Substitutions in a minibinder against a DUF167 domain-containing protein

The target is a DUF167 domain-containing protein from Nitrogeniibacter aestuarii.

Target sequence: MQVSADEVVLRLHIQPGAKTSGFAGRHGDAMKLRLAAPPVDGKANKALLAYLADFCGLPKSRVELVSGHTSRAKRVRLSGLSVSGLERLKDLD

Starting binder: NNKKIYLSPFDKLMIKILRKILKIFEKLYEYYKNKSKKIAYILQFIIDFIELLIDYYEGYFNPEDFDFEQYFKDLLKFQ

Computed backbone of the complex, before any changes:
């Protein structure tokens, strides 16, 4: 039986108002993520969680915004990552 | 992906000023977030724009990836 990672916390710097969503290198110690969503009323936060769920192959229930609800600097918890999901994240760095 | 950021003395000064301005608007947001949805909405865009300017001076902002027209259209949509 393959054991998934228990939890991974990503440090992200988001850029709302992008034309397309996608990872874009680093912002200091954080991973930079462009979001095609406005920075208001939780729209960017919803887009962030959906993007990460799809990228990592996780259901949305395993992707949780831990901090930064009103800031570009965010921390997101990913639970139950597969080996392939973890490898995709490591390949970004 | 990983690029080294050279910051001139001017860039460092602008970032310091913008971070001070950002703290002021963050305090205004905390005051208004439960008092006026319209003012809180506008403050969220102002805060984001100040953070965008900081990203610019830090060398992290790429204007080709940013949809200025849609961004300002969304600002004008009061909910």

All the structures and outcomes here are model predictions, and none comes from an experiment.

The first mutant, D55N, ranks far worse than the starting design, which stays the parent. D55 sits in the binder's second helix, where it hydrogen bonds to target H13, rests against H13 and H27, and forms a salt bridge with R72. With asparagine there, the model cannot place the binder confidently. The two side chains have nearly the same shape, so the lost negative charge is the likely cause.

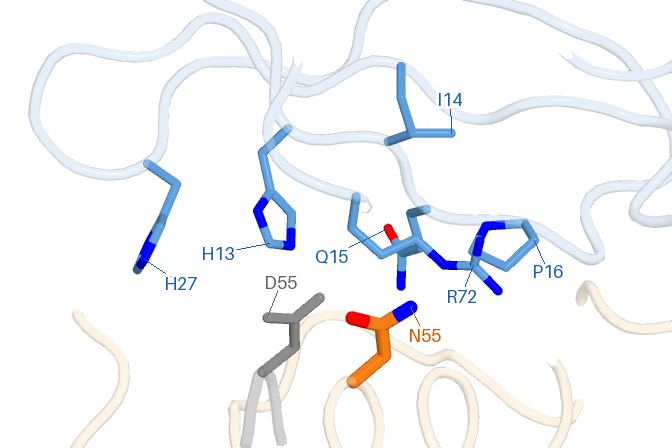
Close-up of D55N, with the old side chain in gray, the new one in orange, and target residues including H13, H27 and R72 in blue. These views use one predicted model apiece and draw its polar contacts as dashes; the description keeps to bonds found in a majority of the models.

D65L, in the loop after helix 2, ranks about the same and is not kept. Leucine gives up the aspartate's salt bridge to target R34, but still lies against that arginine and keeps the main-chain hydrogen bond to target K19. New hydrogen bonds to target Q15 and K19 appear nearby, while binder D55 leaves H27. The salt bridge seems dispensable, or is offset by these shifts.

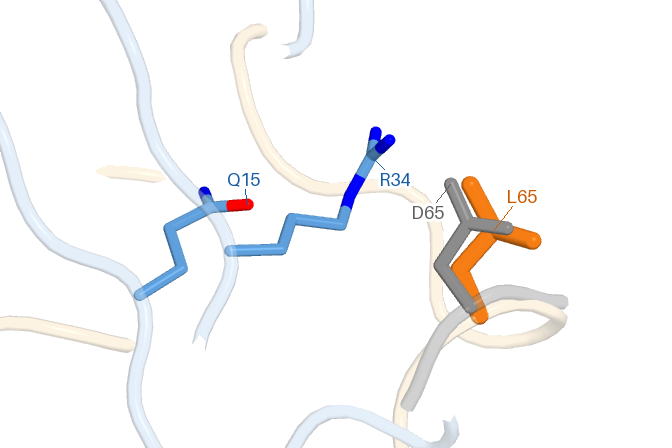
Close-up of D65L with target Q15 and R34.

Next door, E64L ranks worse. The glutamate only grazes target K19, yet the mutant has no reliable bound position, so the contacts explain little. Perhaps an acidic, water-friendly residue suits this loop position near a lysine better than a greasy one. The parent is unchanged.

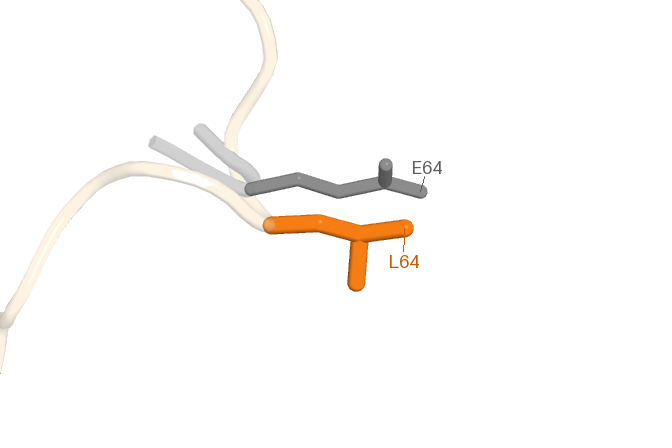
Close-up of E64L, with no target residue near enough to be drawn.

With L52N the design ranks better, and this mutant becomes the parent. The helix 2 leucine hardly reaches target R72, whereas asparagine hydrogen bonds to it. The main chain of binder D48 also gains a bond to R72, and E64 gains a backbone bond to target K19, though D55 stops packing against H13 and H27. An amide oxygen can accept a hydrogen bond from arginine, which probably makes it more useful here than a hydrocarbon.

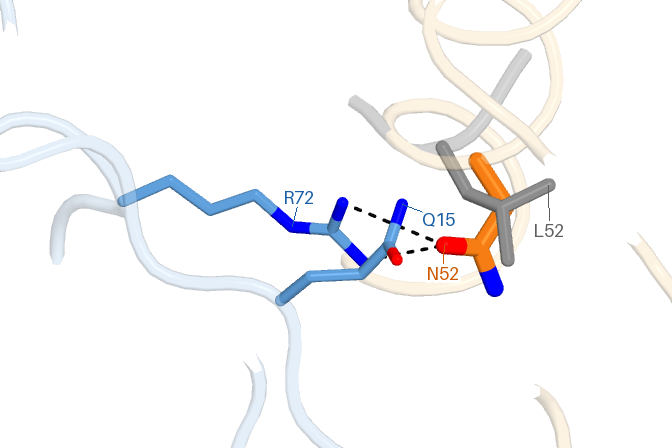
Close-up of L52N with target Q15 and R72.

F45I, also in helix 2, ranks worse and is dropped. Phenylalanine covers P39 and V40, a nonpolar patch on a target loop. Isoleucine loses P39 and only brushes V40. Both residues are hydrophobic, so the reach and broad face of the ring are probably what count.

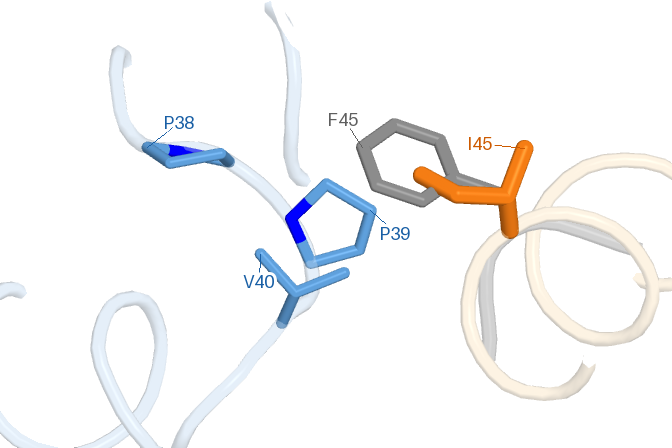
Close-up of F45I with target P38, P39 and V40.

The ranking hardly moves for N62H, so the parent stays. This loop asparagine has no lasting contact with the target, and histidine gets only to the fringe of target K32 and R34. Elsewhere, binder Q44 loses a hydrogen bond to the backbone of target D41. Position 62 seems too peripheral for this change to matter.

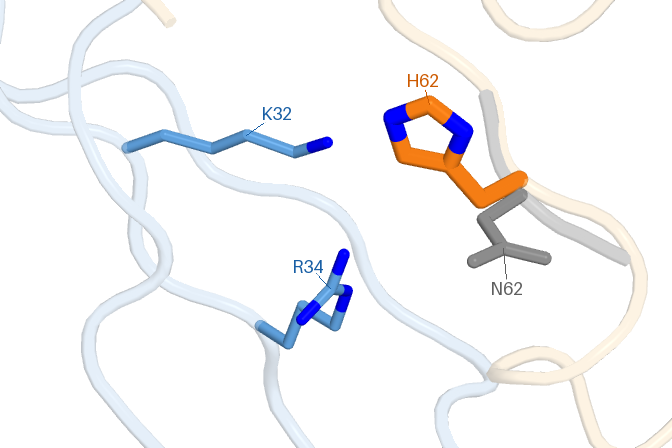
Close-up of N62H with target K32 and R34.

D55E ranks better and is carried forward alongside L52N. In the parent, the aspartate hydrogen bonds to target H13 and H27 and pairs with R72. Glutamate keeps the H13 bond and the salt bridge, adds a hydrogen bond to Q15, and now rests against H27. The bond from binder Q44 to the target D41 backbone is lost. The extra methylene plausibly lets the same charge settle more comfortably among these polar side chains.

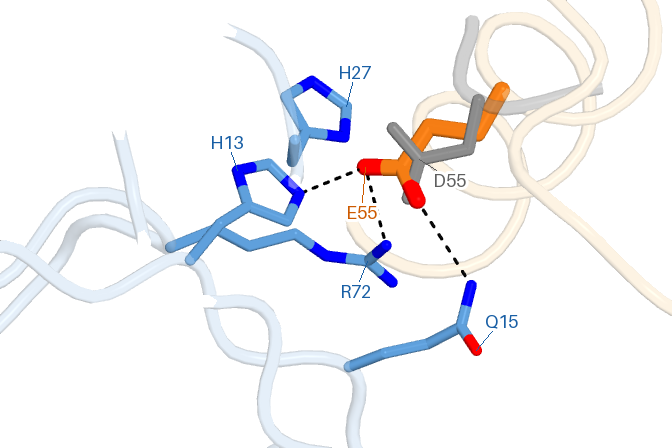
Close-up of D55E with target H13, Q15, H27 and R72.

K23S leaves the ranking essentially level and is not adopted. The position is in the binder's first helix, and neither lysine nor serine makes steady contact with the target, which fits the lack of effect.

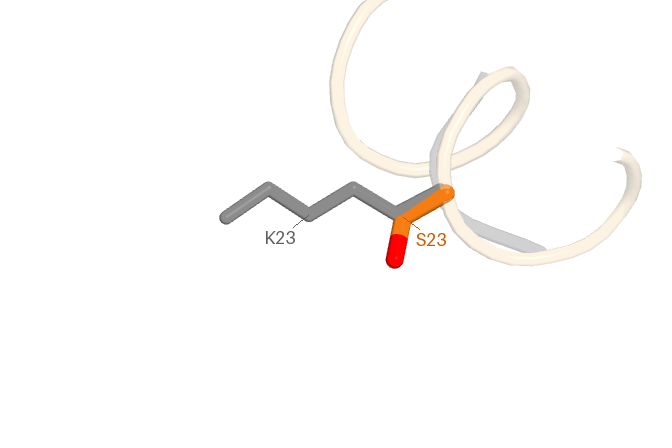
Close-up of K23S, with no target residue within drawing range.

Back at position 55, E55T ranks worse than the parent. Threonine still touches target H27, but the hydrogen bonds to H13 and Q15 and the salt bridge to R72 are gone. Binder E51 loses its own salt bridge to R72 as well, and a new bond from binder E58 to H27 does not make up the difference. A short, neutral side chain apparently cannot stand in for the acid, so E55 stays.

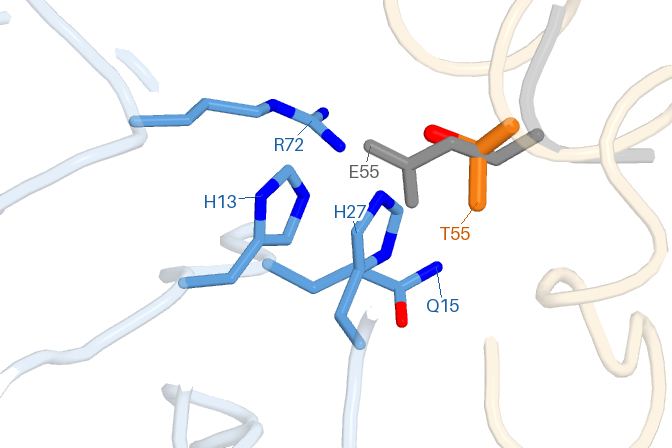
Close-up of E55T with target H13, Q15, H27 and R72.

The loop substitution F61R ranks far worse and is discarded. Phenylalanine lies against target Q15, while the arginine mutant cannot be docked with any confidence. That modest contact hardly accounts for so large a drop. The ring may help shape the binder's loop, and a positive charge may be unwelcome on a target face carrying K32, R34 and R72.

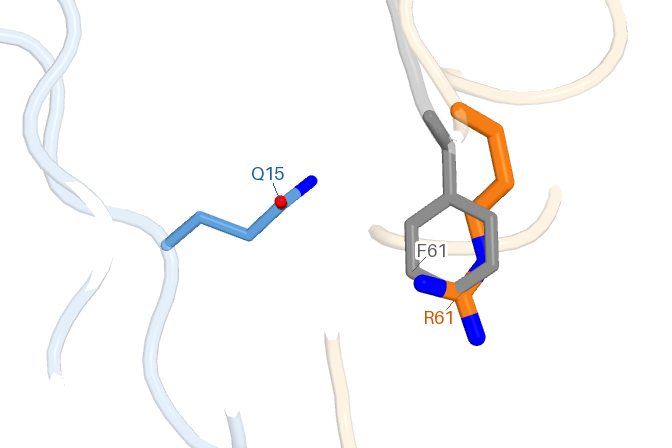
Close-up of F61R with target Q15, the mutant laid onto the parent's pose.

D65S makes no real difference to the ranking, and D65 is retained. Serine replaces the salt bridge to target R34 with a hydrogen bond, stays against that residue, and preserves the main-chain bond to target K19. Aspartate, leucine and serine all keep that backbone bond, which suggests it matters more than the side chain's charge.

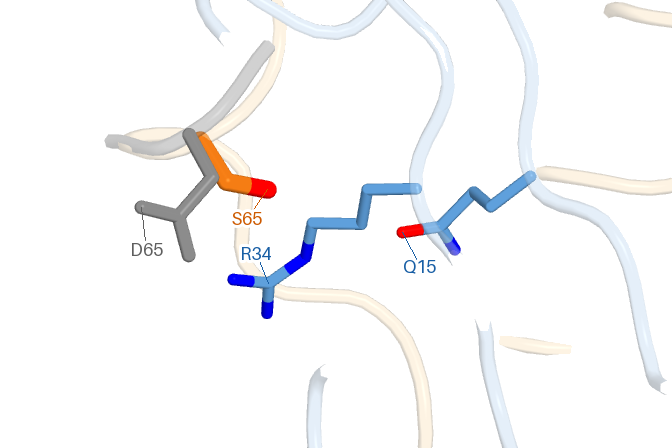
Close-up of D65S with target Q15 and R34.

N52D ranks far worse, so asparagine stays. The hydrogen bond to target R72 becomes a salt bridge, which looks attractive on paper, and the only loss elsewhere is a bond from binder Q44 to target D41. The contacts do not explain the size of the drop. One possibility is charge crowding, since D48, E51 and E55 already line this side of the binder's helix and another acid could repel them.

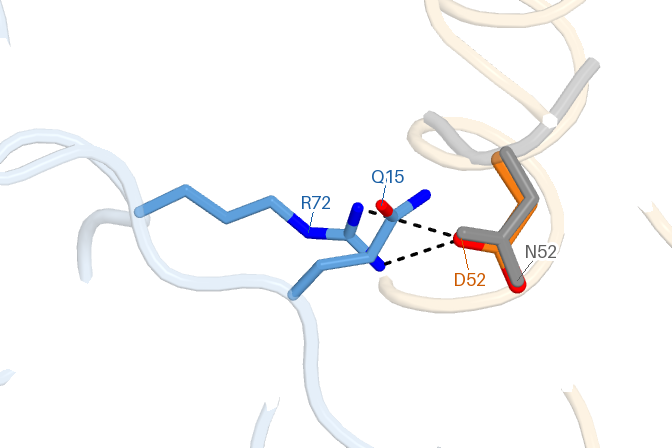
Close-up of N52D with target Q15 and R72.

Y60F ranks on a par with the parent and is left out. Removing the hydroxyl from this loop residue costs the hydrogen bond to the backbone of target G28. The ring still sits on H27, and the main chain keeps its bond to K32 and adds one to Q15, while binder F61 comes away from Q15. The hydroxyl appears to be optional.

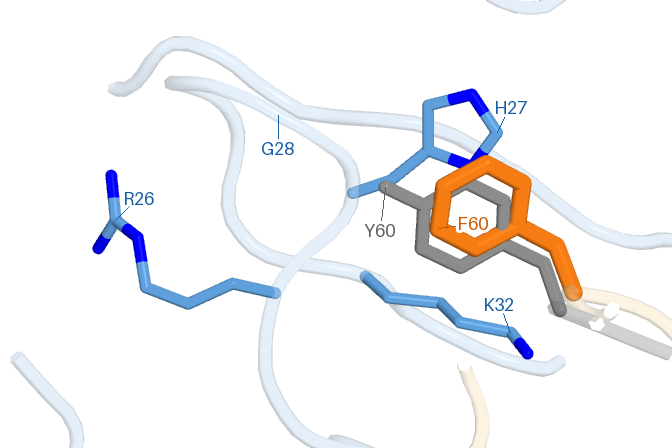
Close-up of Y60F with target R26, H27, G28 and K32.

D48S ranks better, giving a new parent that also carries L52N and D55E. Like aspartate, serine sits against target P39 and bonds to R72 through its main chain, but its side chain offers R72 a hydrogen bond in place of a salt bridge. The backbone of binder Y60 gains a bond to target Q15, and F61 loses contact with it. A small neutral group may fit better between the proline and the arginine while easing the crowding of acids on helix 2.

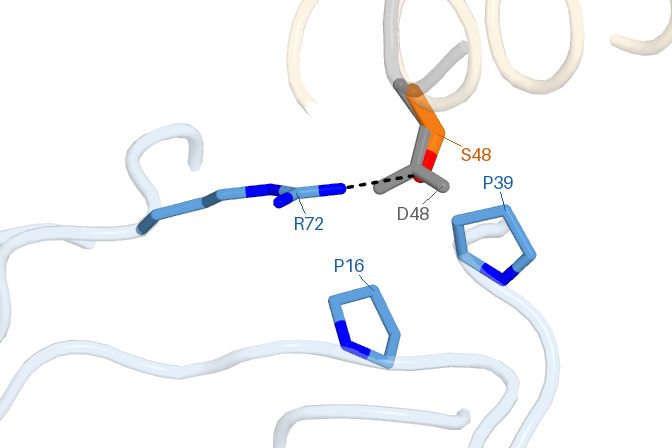
Close-up of D48S with target P16, P39 and R72.

Reverting position 55 with E55D ranks worse, and glutamate is kept. Aspartate still hydrogen bonds to target H13 and Q15 and pairs with R72, but lacks the glutamate's packing against H27. The contact difference is small, so the longer side chain may simply reach the same partners with better geometry.

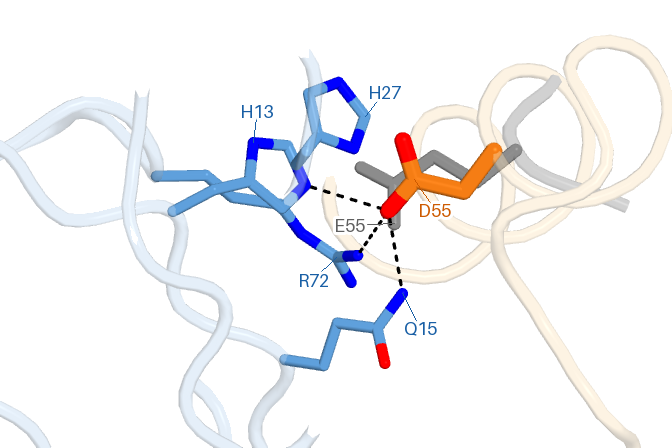
Close-up of E55D with target H13, Q15, H27 and R72.

In the binder's third helix, Y71I ranks better and joins the parent. Tyrosine leans on target P39, whereas isoleucine lies against G17. Binder F66 also picks up contacts with target Q15, P16 and A18. The smaller side chain probably lets the binder's loop settle more closely along this stretch of the target.

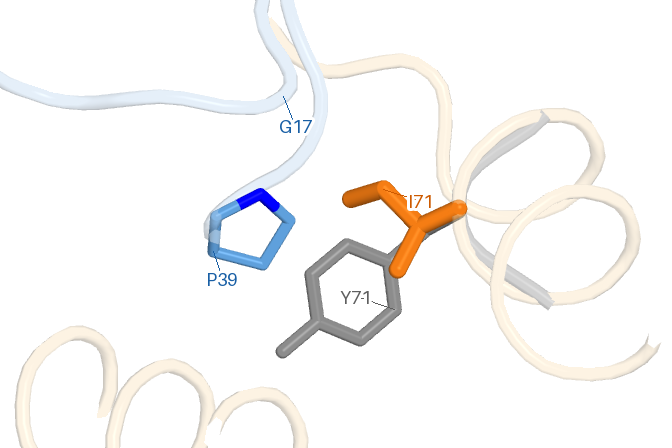
Close-up of Y71I with target G17 and P39.

E55Y ranks far worse and is not taken up. Tyrosine presses against target H13, H27 and R72, but makes neither the hydrogen bonds to H13 and Q15 nor the salt bridge. As with asparagine and threonine, removing the acid hurts, and filling the space with a ring does not appear to compensate.

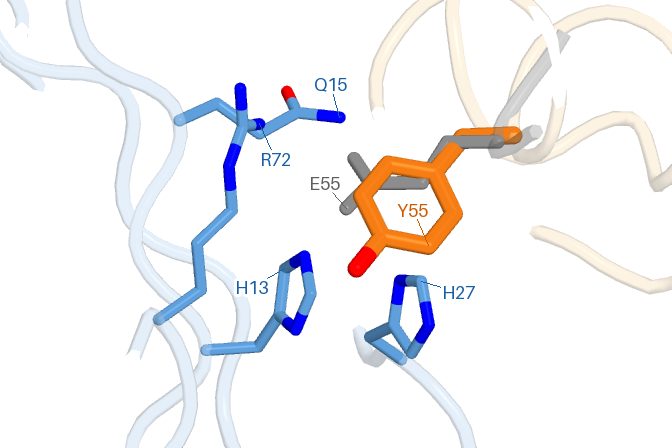
Close-up of E55Y with target H13, Q15, H27 and R72.

For S48I the ranking is far worse, so serine remains. Isoleucine still touches target P39 but loses both the side-chain and main-chain hydrogen bonds to R72, and binder Y60 loses its bond to the target G28 backbone. Aspartate and serine both hold R72 from this position, so a bulky, branched hydrocarbon probably pushes it out of reach.

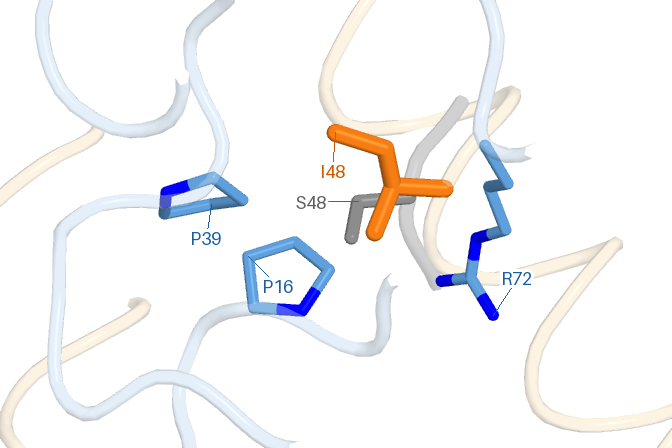
Close-up of S48I with target P16, P39 and R72.

The best design overall carries D48S, L52N, D55E and Y71I. It ranks far better than the starting binder, and its interface is predicted with confidence.

Final binder: NNKKIYLSPFDKLMIKILRKILKIFEKLYEYYKNKSKKIAYILQFIISFIENLIEYYEGYFNPEDFDFEQIFKDLLKFQ

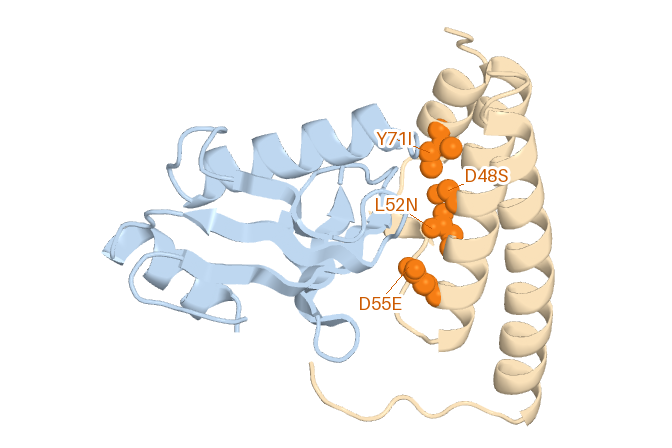
The whole final complex, with the target in pale blue, the binder in pale orange, and side chains that differ from the start as orange spheres.

The predictions favor a binder whose second helix surrounds target R72 with a mix of acidic and neutral polar groups. Binder position 55 needs an acid, preferably glutamate, to link R72 with target H13 and Q15, and E51 also pairs with the arginine. Positions 48 and 52 do best with small neutral hydrogen-bonding residues, serine and asparagine. Further along, target P39 and V40 favor the aromatic ring of binder F45.

The binder's loop holds target Q15, G17, K19 and K32 largely through main-chain hydrogen bonds, with a ring at position 60 on target H27 and F66 spread along target Q15 to A18. Isoleucine at 71 suits this arrangement better than tyrosine. Positions 23, 62 and 65 tolerate the substitutions tried, and position 60 can do without its hydroxyl.

In these models, the things to avoid are a neutral residue at 55, an acid at 52, isoleucine at 45 or 48, arginine at 61 and leucine at 64. An added salt bridge is no guarantee of stronger predicted binding, since the neutral polar residue ranks better than aspartate at both 48 and 52.